Researcher: The target is a molybdopterin biosynthesis protein from Mycobacteriaceae: MVADGNPVGEALHDAVNAGVDVIITSGGTGISPTDTTPEHTVAVLDYVIPGLADAIRRSGLPKVPTSVLSRGVCGVAGRTLIINLPGSPGGVRDGLGVLADVLDHALEQIAGGDHPR

The starting minibinder is: SSSSSIPTASVVIDVNGKSFKLIIIISDPDFVEEMQEIMDKRKEEVEESADESESLKEVVNKYLINLLDEILKKFFGSSSSSQ

Where do they meet?

Modeller: The binder's second strand pairs with the target strand running from Val22 to Ser26. Its second helix lies across the target's helical surface, from Pro89 to Glu108. All structures and outcomes here are computed predictions, not measurements. Each candidate carries substitutions in the binder and is compared with the reference, the best design so far.

Researcher: What about Ser3Lys? That loop serine has no steady target contact.

Modeller: It is predicted to be harmless. Lysine finds no lasting partner either.

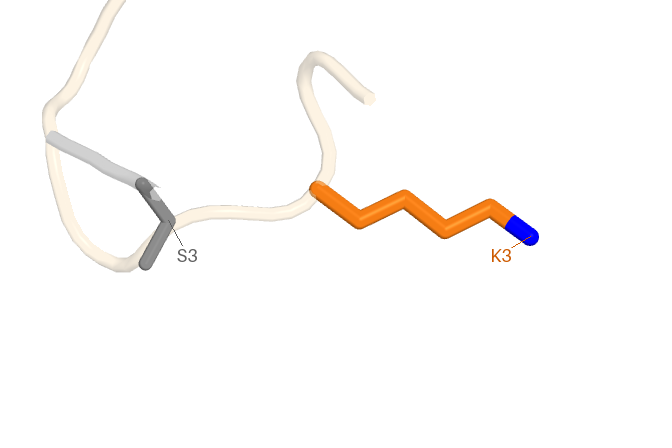
Ser3Lys, with no target residue near enough to draw; close-ups show old side chains gray, new ones orange and target residues blue. These views use one predicted model apiece and draw its polar contacts as dashes; a bond that most other predictions lack is treated as absent in the text.

Researcher: And Phe20Leu, Leu22Val and Leu64Met together? Phe20 rests on target Asp21, Val22 and Leu107, Leu22 on target Val22 and Ile24, and Leu64 on target Leu103.

Modeller: The calculation disfavors them. Leu20 keeps only target Asp21, while Val22 and Met64 merely graze the target. Looser hydrophobic packing is the likely cost, though no single substitution can be blamed.

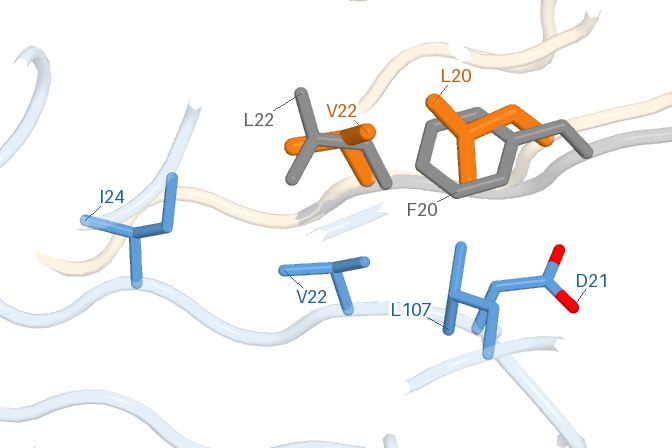
Phe20Leu and Leu22Val beside target Asp21, Val22, Ile24 and Leu107.

Researcher: Lys21Gln? The lysine touches target Val20, and its backbone hydrogen-bonds to target Asp21 and Val22.

Modeller: It is predicted to be tolerated. Glutamine keeps those contacts, probably because backbone bonds need no particular side chain.

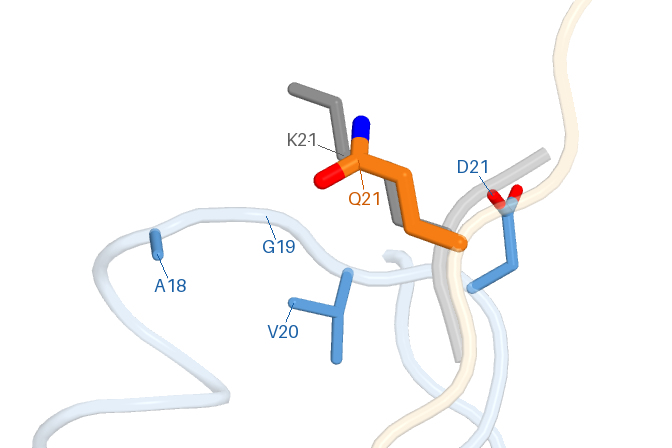
Lys21Gln near target Val20 and Asp21.

Researcher: Consider Phe20Arg, Ile24Val and Ile26His. Phe20 covers target Val22 and Leu107, binder Ile24 meets target Ile24, and Ile26 brushes target Ser26.

Modeller: This candidate is predicted to be harmful. Arg20 forms a salt bridge with target Asp21 but leaves target Val22. Binder Val24 hardly reaches its partner, His26 settles against target Ser26, and the binder shifts. The new charge pairing apparently cannot offset the disturbed packing.

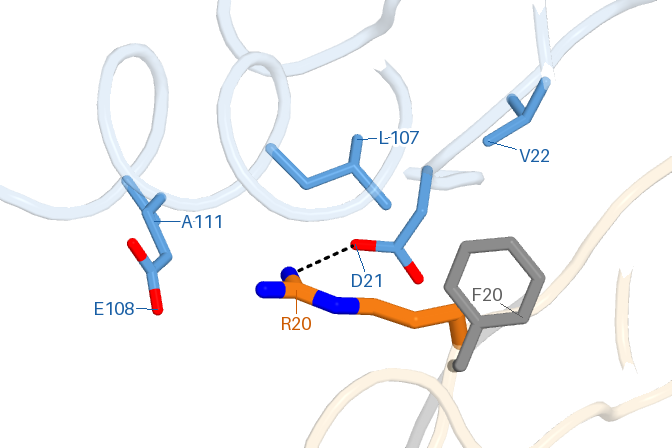
Phe20Arg with target Asp21, Val22 and Leu107.

Researcher: What of Ser4Thr with Leu22Ala? Ser4 grazes target Pro7, and Leu22 lies against target Val22 and Ile24.

Modeller: The pair is predicted to be tolerated. Thr4 still grazes the proline, and Ala22 keeps only target Val22. The binder shifts and its Lys18 gains a salt bridge with target Glu108, which may compensate.

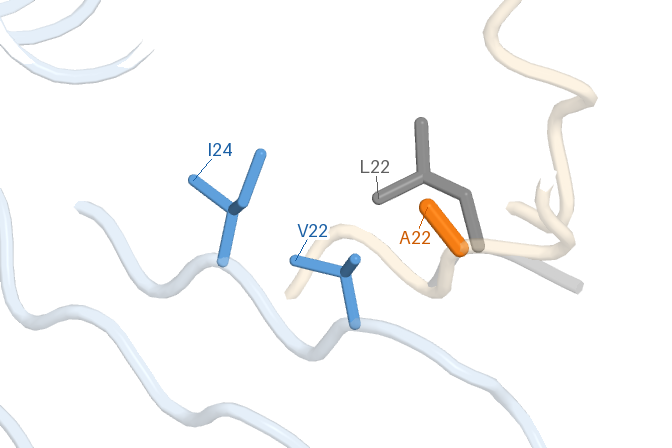
Leu22Ala opposite target Val22 and Ile24.

Researcher: How do Ser27Glu and Phe76Leu fare? Ser27 hydrogen-bonds to the backbone of target Ser26, and Phe76 sits on target Pro89 and Gly90.

Modeller: The calculation favors them, and this becomes the reference. Glu27 lies against target Val8 and hydrogen-bonds to target Thr37, while Leu76 retains target Pro89. Glutamate's longer reach may help, but the two effects are not separated.

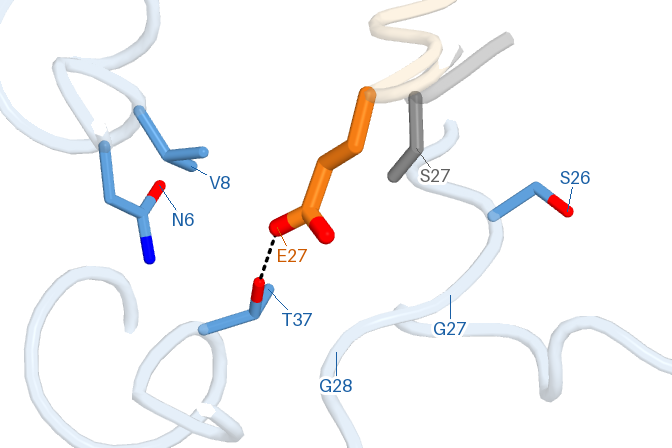
Ser27Glu among target Val8, Ser26 and Thr37.

Researcher: What about Lys21Asp, where lysine touches target Val20 and pairs with the target's backbone?

Modeller: It is predicted to be damaging. The backbone bonds survive, but the new carboxylate sits near target Asp21, and binder Lys57 loses its salt bridge to target Asp104. Charge repulsion may contribute, at least in this setting.

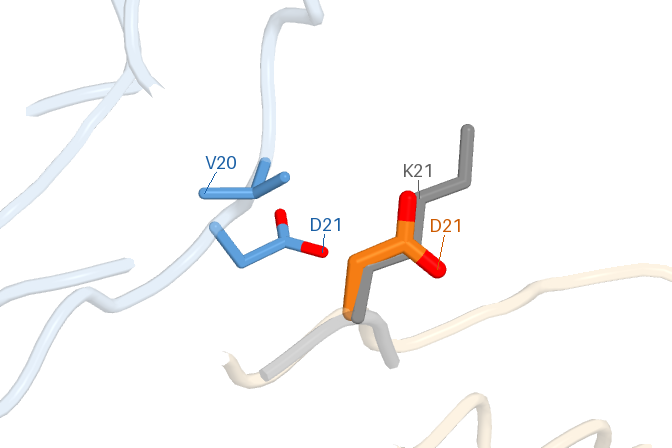
Lys21Asp next to target Val20 and Asp21.

Researcher: Leu22Ile? The leucine nestles against target Val22 and Ile24.

Modeller: This one is disfavored by the calculation. Isoleucine only skims both, as valine did. Since alanine was tolerated, the trouble may be branching close to the backbone more than lost contact alone.

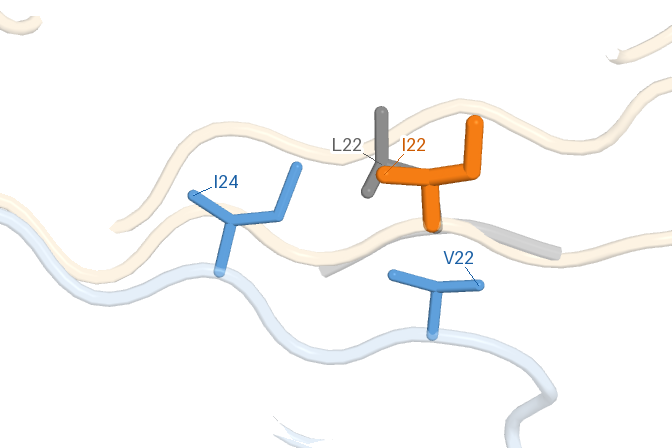
Leu22Ile facing target Val22 and Ile24.

Researcher: And Phe20Tyr? In the reference, that ring contacts target Asp21, Val22, Leu103 and Leu107.

Modeller: It is predicted to be severely damaging. Tyrosine keeps only target Leu107, the binder shifts, and binder Leu22 loses target Ile24. The added hydroxyl probably fits poorly in this snug, largely nonpolar pocket.

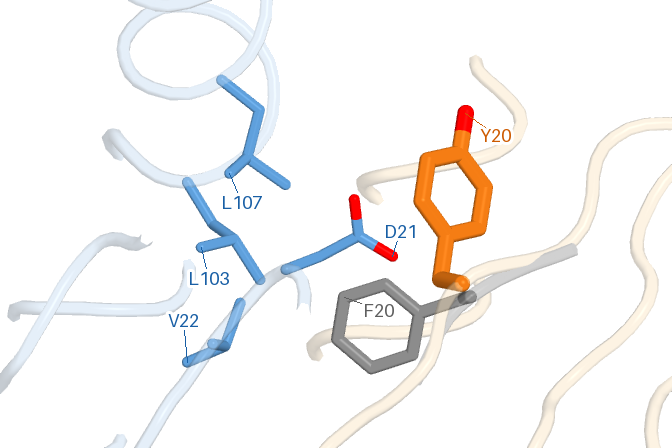
Phe20Tyr amid target Asp21, Val22, Leu103 and Leu107.

Researcher: What does Leu76Trp do? The leucine rests on target Pro89.

Modeller: The calculation is indifferent to it. Tryptophan rests on the same proline, suggesting room for bulk but no reward for it.

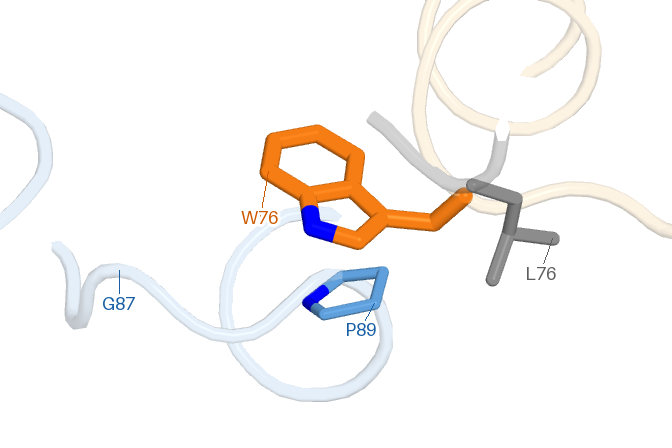
Leu76Trp by target Gly87 and Pro89.

Researcher: Take Ile6Val, Phe20Leu and Ile23Asn. Ile6 touches target Pro7, Val8 and Ala11, Phe20 fills its pocket, and binder Ile23 touches target Ala15 and Val20.

Modeller: Together they are predicted to be harmful. Val6 loses target Val8, Leu20 keeps only target Asp21, and Asn23 loses target Ala15 while retaining its backbone bonds. Each gives up nonpolar contact, so the cost may be shared.

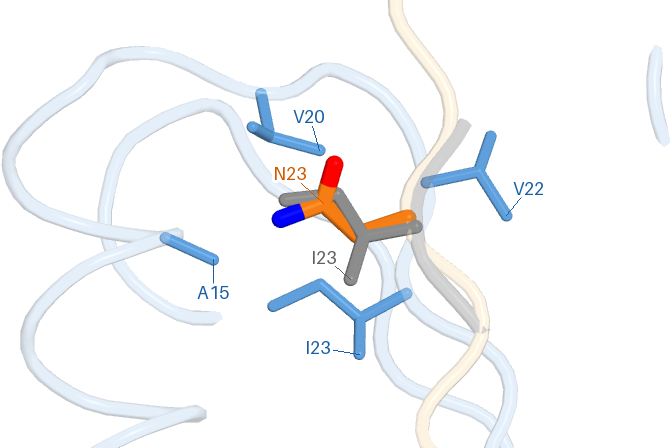
Ile23Asn near target Ala15, Val20, Val22 and Ile23.

Researcher: Ser4Gly with Ile71Lys? Ser4 skims the target helix around Pro7 and Ala11, and Ile71 brushes target Val92 and Leu96.

Modeller: These are predicted to be harmless. Neither new residue holds a steady contact, and the old contacts probably contributed little.

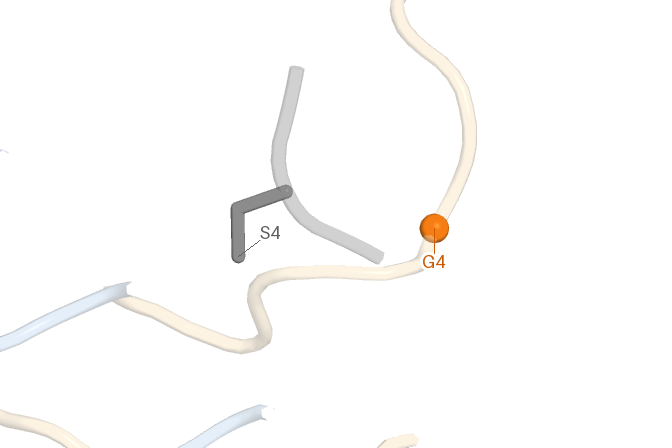
Ser4Gly, with no target residue close enough to show.

Researcher: What about Ser2Lys, Phe20Glu and Ile25Leu? Ser2 has no steady partner, and Phe20 occupies the pocket. Ile25 touches target Ala11, Leu12, Ile23 and Thr25, with backbone bonds to target Ile24 and Ser26.

Modeller: The calculation strongly disfavors this candidate, and it yields no reliable placement from which to read contacts. A carboxylate in the nonpolar pocket beside target Asp21 is a plausible cause, but Ile25Leu could also matter.

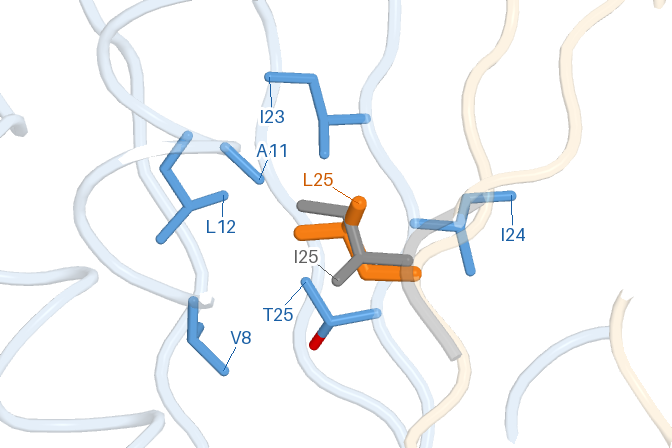
Ile25Leu with target Ala11, Leu12, Ile23 and Thr25.

Researcher: Leu68Asn? That leucine leans on target Arg93 and Leu96.

Modeller: It is predicted to be tolerated. Asparagine leaves target Leu96 but hydrogen-bonds to both the side chain and backbone of target Arg93, seemingly an even trade.

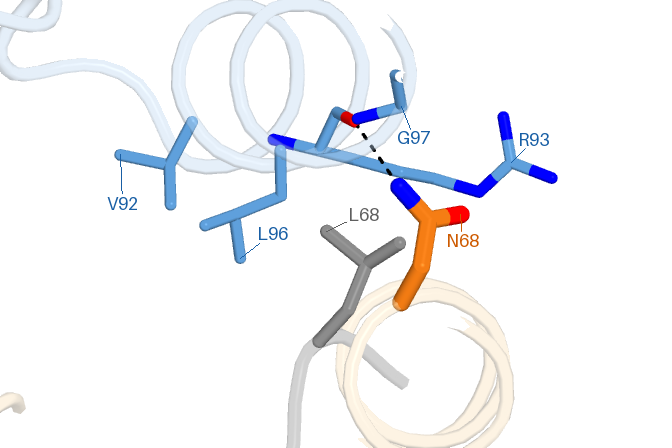
Leu68Asn alongside target Arg93 and Leu96.

Researcher: And Ile23Val, where the isoleucine covers target Ala15 and Val20?

Modeller: The predicted effect is neutral. Valine keeps both contacts and the strand pairing, so the extra carbon seems dispensable.

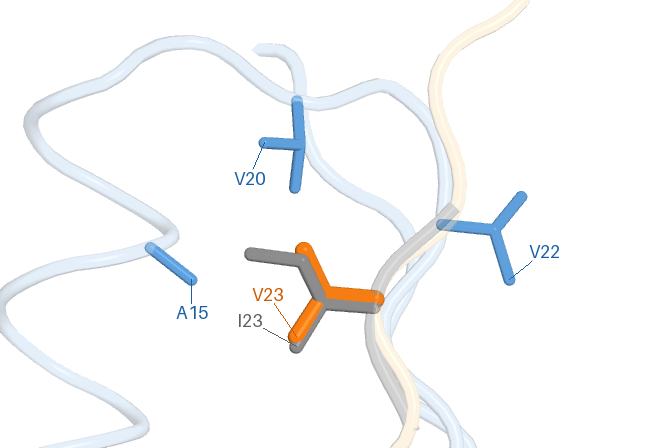
Ile23Val against target Ala15, Val20 and Val22.

Researcher: How about Leu72Gln? The leucine lies against target Arg93.

Modeller: It is predicted to be advantageous and becomes the reference. Glutamine hydrogen-bonds to that arginine, whose charged tip likely suits an amide better than a hydrocarbon.

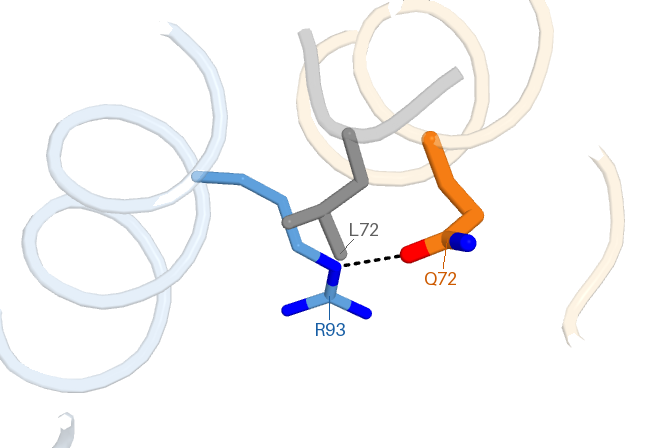
Leu72Gln beside target Arg93.

Researcher: Consider Ser19Thr, Phe31Met and Leu68Arg. Ser19 grazes target Asp21, Phe31 touches target Pro89 and Val92, and Leu68 touches target Arg93, Leu96 and Gly97.

Modeller: The set is predicted to be helpful, making it the new reference. Thr19 still grazes the aspartate, Met31 keeps target Pro89, and Arg68 keeps target Arg93 and Leu96. Binder Ile65 gains contact with target Ala100, and Gln72 now also leans on target Arg93. The helix may sit better, but the contacts offer no clear explanation.

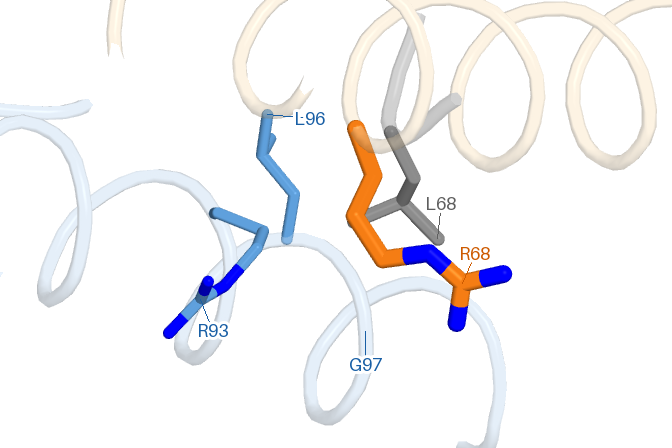
Leu68Arg near target Arg93, Leu96 and Gly97.

Researcher: What of Lys21Asp, Ile24Met and Lys73Arg? Lys21 touches target Val20 and pairs with the backbone, binder Ile24 meets target Ile24, and Lys73 has no steady partner.

Modeller: This candidate is favored by the calculation and becomes the reference. Binder Asp21 keeps the backbone bonds and again sits near the like-charged target Asp21. Met24 holds target Ile24, and Arg73 has no lasting contact. Elsewhere, binder Met31 gains target Val92 and Ile71 gains target Arg93. Since Lys21Asp alone was damaging, its companions or the changed background may outweigh its cost.

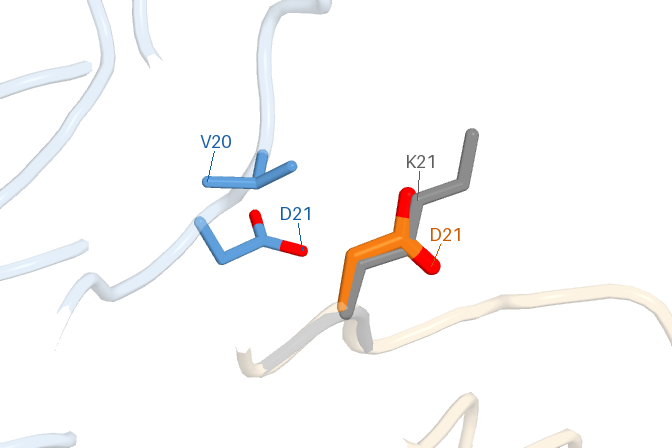
Lys21Asp alongside target Val20 and Asp21.

Researcher: Which design is best overall?

Modeller: That one, which the calculation strongly favors over the start, with a confidently predicted interface. It carries Ser19Thr, Lys21Asp, Ile24Met, Ser27Glu, Phe31Met, Leu68Arg, Leu72Gln, Lys73Arg and Phe76Leu.

Its sequence is: SSSSSIPTASVVIDVNGKTFDLIMIIEDPDMVEEMQEIMDKRKEEVEESADESESLKEVVNKYLINLRDEIQRKFLGSSSSSQ

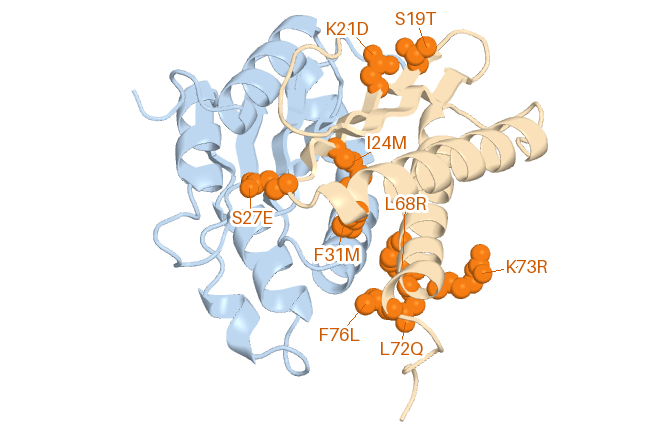
The final complex, with the target pale blue, the binder pale orange and side chains that differ from the start as orange spheres.

Researcher: So what does this target want from a binder?

Modeller: The predictions favor a strand that pairs through binder positions 21, 23 and 25, with hydrophobic side chains on both faces. Phe20 fits the pocket at target Val22, Leu103 and Leu107, and every candidate replacing it is disfavored. Leucine suits position 22, isoleucine or valine suits 23, and Ile25 covers target Ala11 and Leu12. At the strand's end, the favored designs have Glu27 reaching target Thr37.

Along the helix, the best design pairs Lys57 with target Asp104 and Glu108, sets Leu64 on target Leu103, and caps target Pro89 with a nonpolar residue at 76. Around target Arg93, polar side chains are tolerated at 68, and glutamine is favored at 72.

The predictions argue against tyrosine, leucine or charge at 20, isoleucine and possibly valine at 22, and aspartate introduced on its own at 21.